Substitutions in a minibinder against a Holliday junction resolvase

A lone tryptophan, set on a strand beside a helix and a short loop, marked the site on the target, a Holliday junction resolvase from Pseudomonadota. The binder was a 65-residue minibinder with two helices. All structures and binding effects described here were computed, and none was measured.

Target sequence: MPTTKKNSTTLVTEVSVDPAAGPPKVEVPATHLEKWQAAAASAAKTGRMANTLAKALAQRSSKRWKFVDFLGPAGRESAGIVDIVAIRKSGGKPNHPAHPQLKSLDLFDITLIQVKGGSAPKPTEEDIDRLKAVKDVYRAKAIVLFQWRKGVASGFYLLDEVTHAWVQTPSKALFGS

Starting binder sequence: QEMSEELEKEFEKLFKKLEMLMEKKEEIEEKSGDDGEDEEIIEMIEKKIDRILDMMEEIPEKSAQ

The two are predicted to dock like this:
Amino acid sequence: MPTTKKNSTTLVTEVSVDPAAGPPKVEVPATHLEKWQAAAASAAKTGRMANTLAKALAQRSSKRWKFVDFLGPAGRESAGIVDIVAIRKSGGKPNHPAHPQLKSLDLFDITLIQVKGGSAPKPTEEDIDRLKAVKDVYRAKAIVLFQWRKGVASGFYLLDEVTHAWVQTPSKALFGS
Amino acid sequence: QEMSEELEKEFEKLFKKLEMLMEKKEEIEEKSGDDGEDEEIIEMIEKKIDRILDMMEEIPEKSAQ
């Protein structure tokens, strides 16, 4: 009875294992997987660069804001919806009736910054809802987007929390006071 | 939208310098404890960062021409 196996033509004529002339190595163009992996690596590098640029450009406009990111050892952005937190001491008189002991400079102003590099789309409506929730919990002042692509001028955008529009806003207007 | 290979290499070179300077500034700020002791050194680093950022911002303009 015929076997259930296919007739195997395994290397009946296995000729040489000449390192230079072993079985002809097919010079395979990059596979779809290899192209996808290269694109993912390039996108990650661009995202890291965008994060560094956002911090540097914001810092050049600031006299009193500190900018904190949470990049890991490999330069990857941390999980979570906020990429950079801007913090400064709040100069105004505190308006907290339940805590009359508070003085000027005891509290902080907080601004939340999301960073988008390369072809990454702007935040979705779900992302905006998350950003607004974080803003509410921490009583932050504002939600800011930084967007950058190689070969294109960068931009900071302020979220209009009513319309969900991203309004291009100079970094000096956001951080210069 | 796409930069030439030459401009892309220039951008990468500037970006590496930017990272090095930002890291150096943070390192000095951590060790200082007193902002006044290293103020001149930090200011010099900040001016170098500003020049690098200006040069990096010019690269998109060159690419658009």

In the starting model, the binder's first helix laid Phe11, Phe15, Leu18 and Met22 along the target's Trp148, Met49, Thr52, Leu53, Lys55 and Ala56. Acidic residues on its second helix gathered around the target's Arg60. Each candidate was built from the running best and compared with it.

The first candidate was E12W+E19W+D54Q. The binder's Glu12 had formed salt bridges with the target's Lys45 and Lys150, Glu19 had grazed target Thr52, and Asp54 had paired with target Arg60. In summary, the prediction was a large setback. Trp12 lay against the target's Lys45 and Met49, Trp19 met target Arg48, and Gln54 only brushed Arg60. The new packing probably failed to repay the loss of acidic partners for a basic surface, although no single substitution could be blamed.

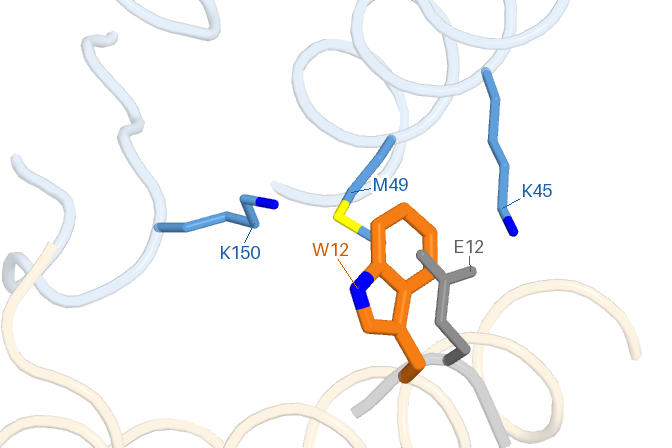
E12W beside target Lys45, Met49 and Lys150, with the old side chain in gray, the new one in orange and target residues in blue. Throughout, dashed lines are the polar contacts of just the one model drawn; the text counts only contacts that most of the models share.

I49R altered a position on the binder's second helix where isoleucine had made no stable contact. It rendered the binder more potent in the prediction and became the running best. Arg49 packed against the target's Gln59, while binder Asp50 went from a salt bridge with target Arg60 to simple packing. A long side chain with a polar tip seemed suited to reaching the glutamine.

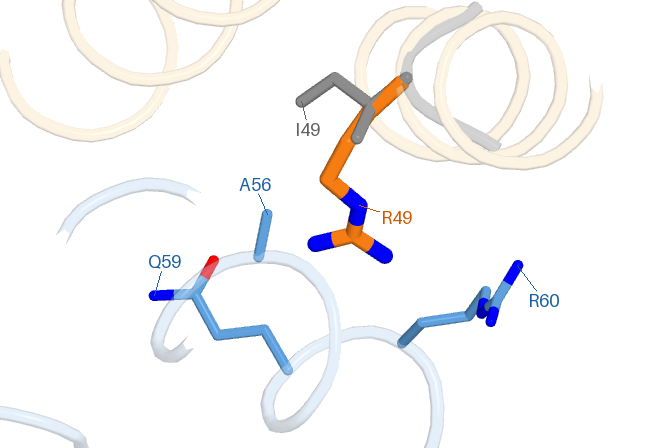
I49R with target Ala56, Gln59 and Arg60.

E26D shortened an acid on the binder's first helix. Glu26 had paired with the target's Lys55 at the start but had no steady partner in the running best. The substitution was expected to leave the complex essentially unchanged and was not kept. Asp26 likewise found no partner, so there was apparently little to lose.

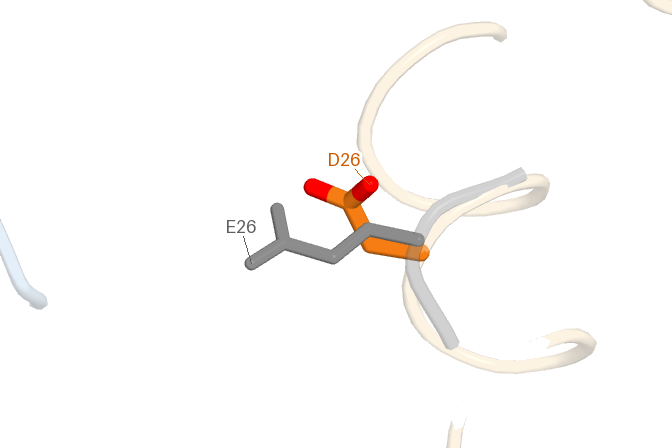
E26D, with no target residue near enough to be drawn.

In M22L+K25R+D50E, the binder's Met22 had rested on the target's Thr52, Lys55 and Ala56, Lys25 had skimmed target Gln59, and Asp50 had leaned on target Arg60. With these substitutions in place, predicted binding fell sharply. Leu22 only grazed Thr52 and Gln59, Arg25 made no lasting contact, and binder Arg49 lost its hold on Gln59. Glu50 added a salt bridge to Arg60, but the thinner packing along the target helix probably mattered more.

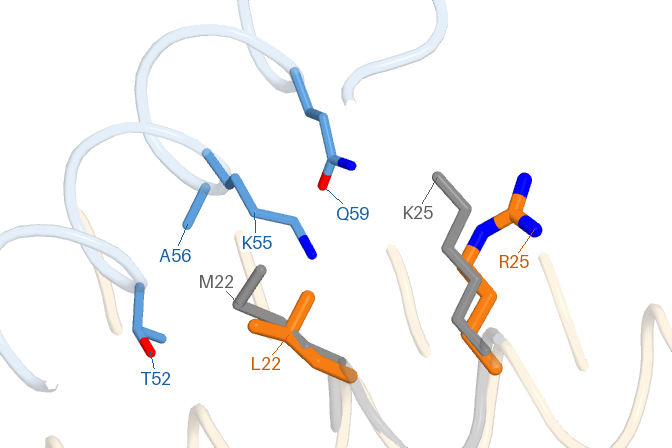
M22L and K25R with target Thr52, Lys55, Ala56 and Gln59.

E57Y replaced a glutamate on the binder's second helix that had formed a salt bridge with the target's Arg60. The computed result was a setback. Tyr57 packed on target Leu57, the binder shifted its pose, and its Asp50 paired with Arg60. The position appeared better served by a charge complementary to the arginine than by an aromatic ring.

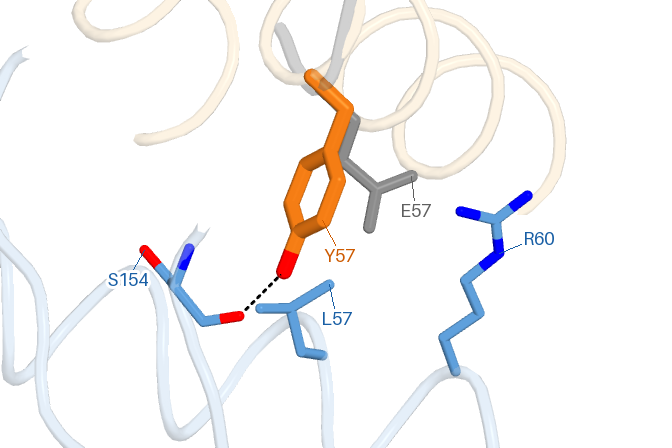
E57Y with target Leu57, Arg60 and Ser154.

The next candidate was D50Y+L53R+P60T. The binder's Asp50 had touched target Arg60, its Leu53 had nestled among target Ala56, Leu57 and Arg60, and its Pro60 had met target Gly151. The combination was predicted to render the binder far less potent. The binder could not be placed with confidence, so new contacts could not be assigned. Forcing a positive charge into a largely nonpolar patch beside Arg60 was a plausible cause, though it was not tested alone.

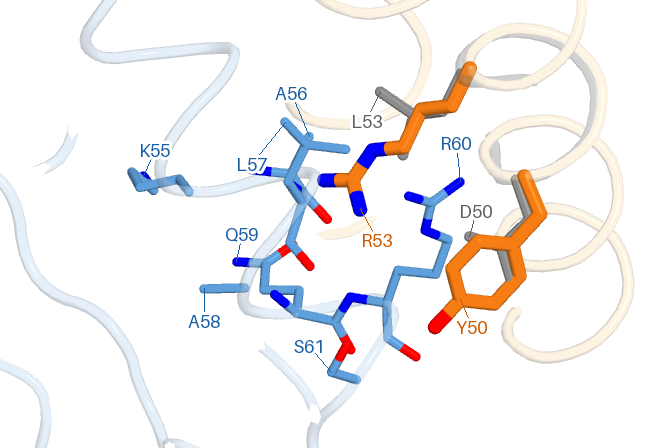
L53R and D50Y laid onto the pose of the running best, with target residues from Lys55 to Ser61.

R49L exchanged the binder arginine that packed against the target's Gln59 for leucine. It was expected to weaken the complex. Leu49 made no stable contact, and binder Asp50 returned to its salt bridge with target Arg60. Like the original isoleucine, leucine was probably too short to engage the glutamine, and the restored ion pair did not compensate.

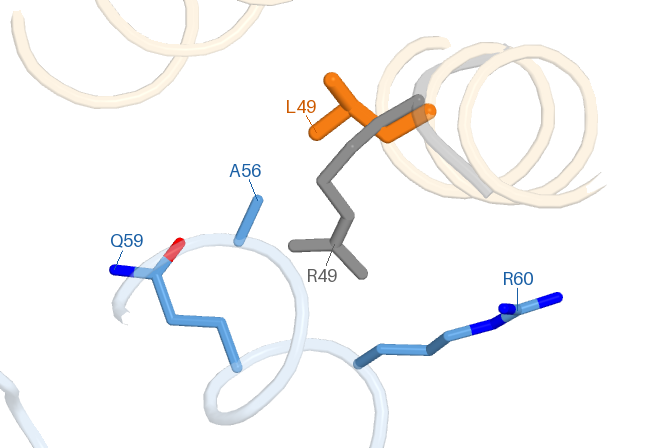
R49L with target Ala56, Gln59 and Arg60.

M3L+L18Y+L53Y changed three nonpolar binder residues. Met3 had touched the target's Gly151, Leu18 had sat on target Ala56, and Leu53 had contacted target Ala56, Leu57 and Arg60. With this set in place, modelled binding dropped steeply. No reliable pose emerged. Both leucines had converged on the small alanine, where the helices approached closely, so tyrosines may have been too bulky to fit. The contribution of M3L remained unknown.

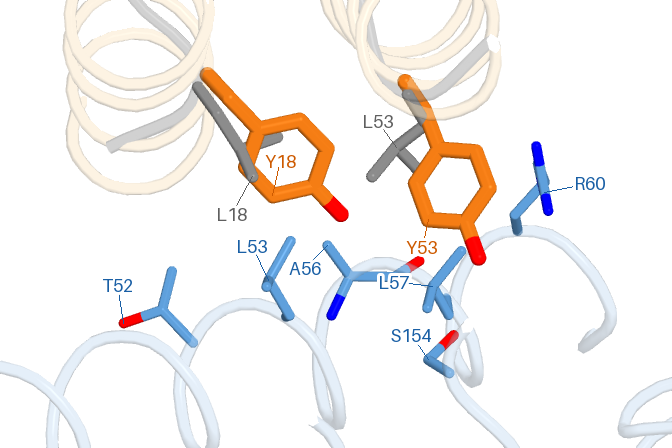
L53Y and L18Y laid onto the pose of the running best, with target Thr52, Leu53, Ala56, Leu57 and Arg60.

In F11Y+E19V+R49K, the binder's Phe11 had packed on target Met49 and Trp148, Glu19 had lightly touched target Thr52, and Arg49 had lain against target Gln59. The overall prediction was a setback. Tyr11 kept its packing and added a hydrogen bond to Trp148, Val19 still grazed Thr52, and Lys49 hydrogen-bonded to Gln59 in place of packing on it. Binder Asp50 again paired with target Arg60. The contacts did not clearly explain the decline, although lysine may have covered the glutamine less well than arginine.

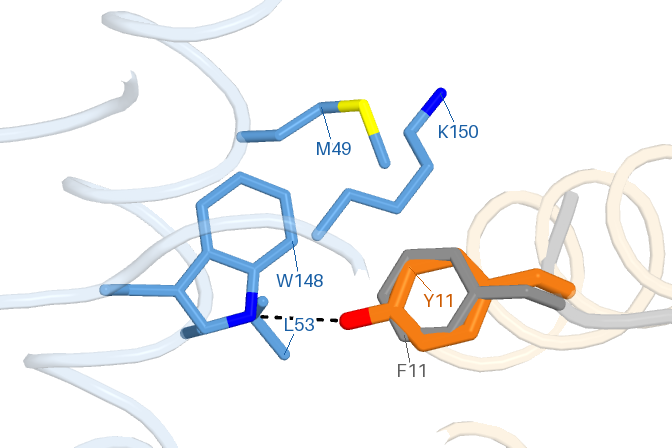
F11Y with target Met49, Leu53, Trp148 and Lys150.

F11W+D54T+P60V involved the binder's Phe11, which had rested on target Met49 and Trp148, its Asp54, which had paired with target Arg60, and its Pro60, which had touched target Gly151. The set rendered the binder more potent in the model and was carried forward as the running best. Trp11 kept the earlier contacts and also reached target Leu53, Val60 packed on target Val152, and Thr54 merely brushed Arg60. Binder Glu8 regained a salt bridge with target Lys150, while binder Met56 left target Leu53. Fuller coverage of nonpolar surface probably outweighed the lost charge at position 54, but the credit could not be divided.

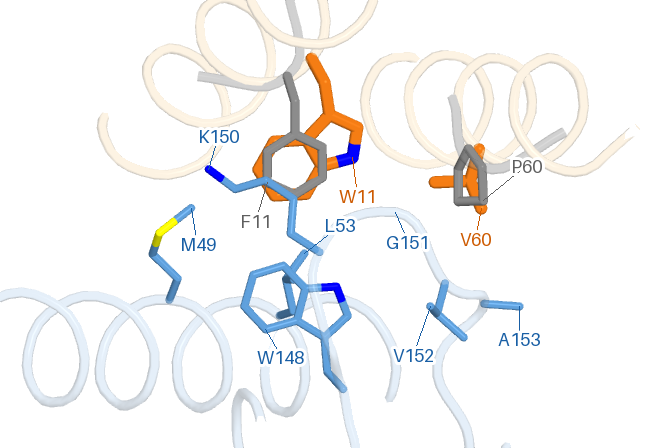
F11W and P60V with target Met49, Leu53, Trp148, Lys150, Gly151 and Val152.

E10R+K31R+I41D changed binder residues that had no steady contact with the target. The set was expected to leave the complex about as it was, and it was not retained. None of the new side chains engaged the target, which probably explained why even a charge reversal was tolerated.

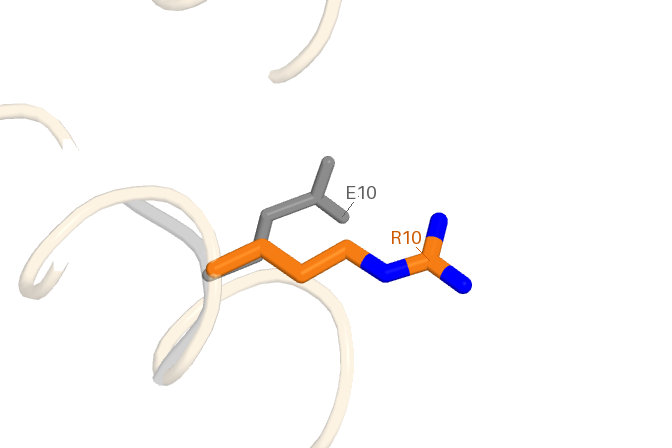
E10R, with no target residue within drawing range.

R49F replaced the binder's Arg49, which by then packed on the target's Ala56 and Gln59 and hydrogen-bonded to the latter. With phenylalanine in place, predicted binding fell markedly. The ring only skimmed Gln59. Elsewhere, binder Asp50 and Thr54 formed polar bonds with target Arg60 and binder Met22 met target Thr52, while binder Met3 left target Gly151. Size alone seemed insufficient at this position, since a rigid ring offered neither the flexible reach nor the hydrogen bonding of arginine.

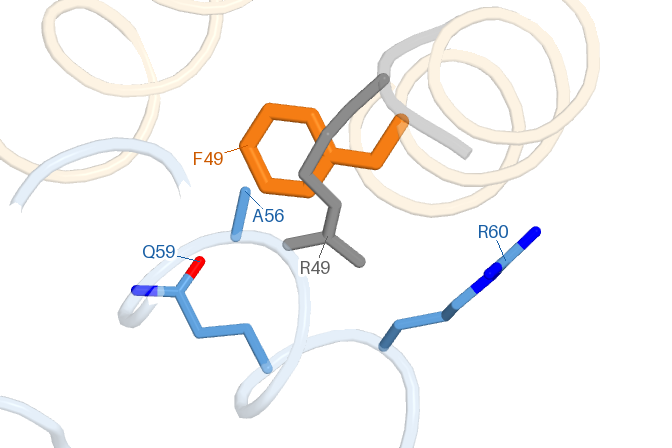
R49F with target Ala56, Gln59 and Arg60.

L7Q put a polar residue on the binder's first helix, where leucine had made no lasting target contact. The computed result was a neutral change, and the running best stood. Gln7 also stayed clear of the target, suggesting that the interface did not depend on a nonpolar group there.

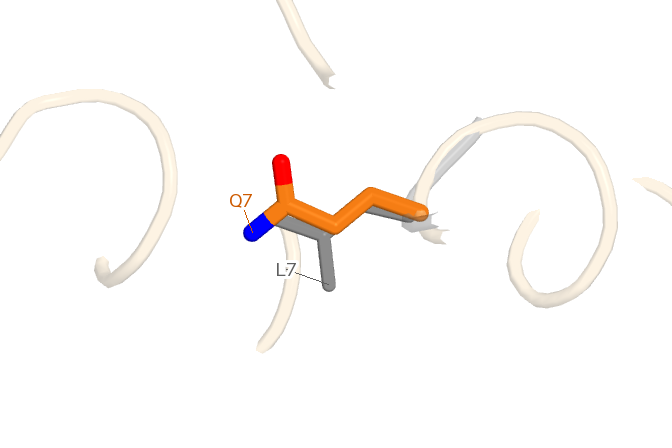
L7Q, with no target residue close enough to show.

E27A removed an acid from the binder's first helix that had no regular partner on the target. It was predicted to render the binder neither more nor less potent and was set aside. Ala27 made no stable contact either, consistent with a position outside the interface.

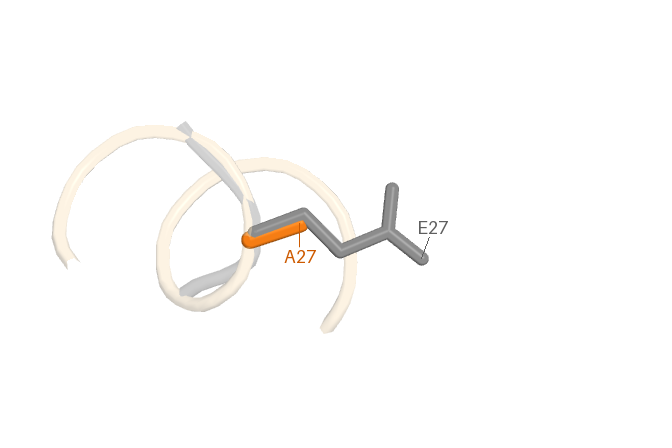
E27A, with no target residue near enough to appear.

In E2N+E12D+K25R, the binder's Glu2 had lacked a steady contact, Glu12 had paired with target Lys150, and Lys25 had grazed target Gln59. The combination was expected to leave the complex largely unchanged and was not adopted. Asp12 preserved the salt bridge, Arg25 still grazed Gln59, Asn2 stayed free, and binder Trp11 additionally touched Lys150. Charge thus seemed to matter more than length at position 12. The result also made K25R a less likely cause of the decline predicted for M22L+K25R+D50E.

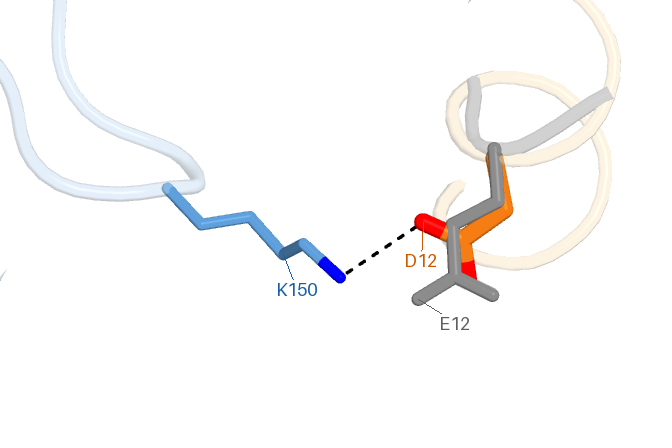
E12D with target Lys150.

The best design overall carried F11W+I49R+D54T+P60V. It was predicted to bind better than the starting binder, and its interface was modelled with confidence.

Final binder sequence: QEMSEELEKEWEKLFKKLEMLMEKKEEIEEKSGDDGEDEEIIEMIEKKRDRILTMMEEIVEKSAQ

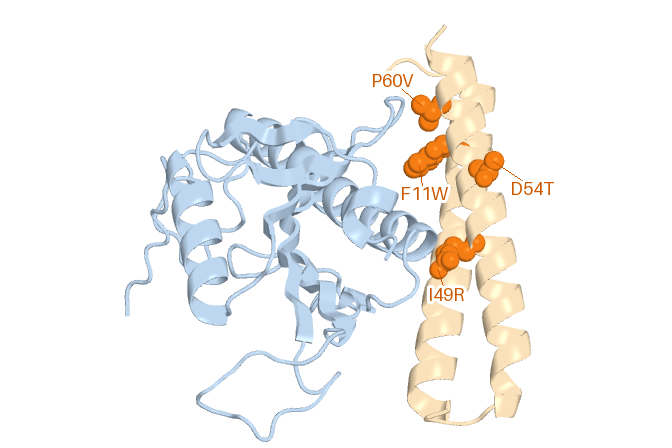
The whole final complex, with the target in pale blue, the binder in pale orange and side chains differing from the start as orange spheres.

Taken together, the predictions favored a nonpolar core with polar partners at its edges. The binder's Trp11 and Phe15 covered the target patch formed by Met49, Thr52, Leu53 and Trp148. Its Leu18, Met22 and Leu53 closed around target Ala56, and its Val60 met target Val152. At the edges, the models favored arginine at binder position 49 for target Gln59, glutamate at 57 for target Arg60, and acids at 8 and 12 for target Lys150. The support was most direct for positions 49 and 57, which were varied alone, whereas Trp11 and Val60 were favored only as part of a set and positions 8 and 15 were never varied.

The predictions disfavored nonpolar residues at binder position 49 and tyrosine at 57. They also disfavored combinations that crowded or charged the leucine positions 18 and 53, shortened Met22, or removed the acid at 12. A salt bridge from binder position 50 to target Arg60 did not rescue any candidate that gained it, and the substitutions tried at binder positions 2, 7, 10, 26, 27, 31 and 41 made little predicted difference.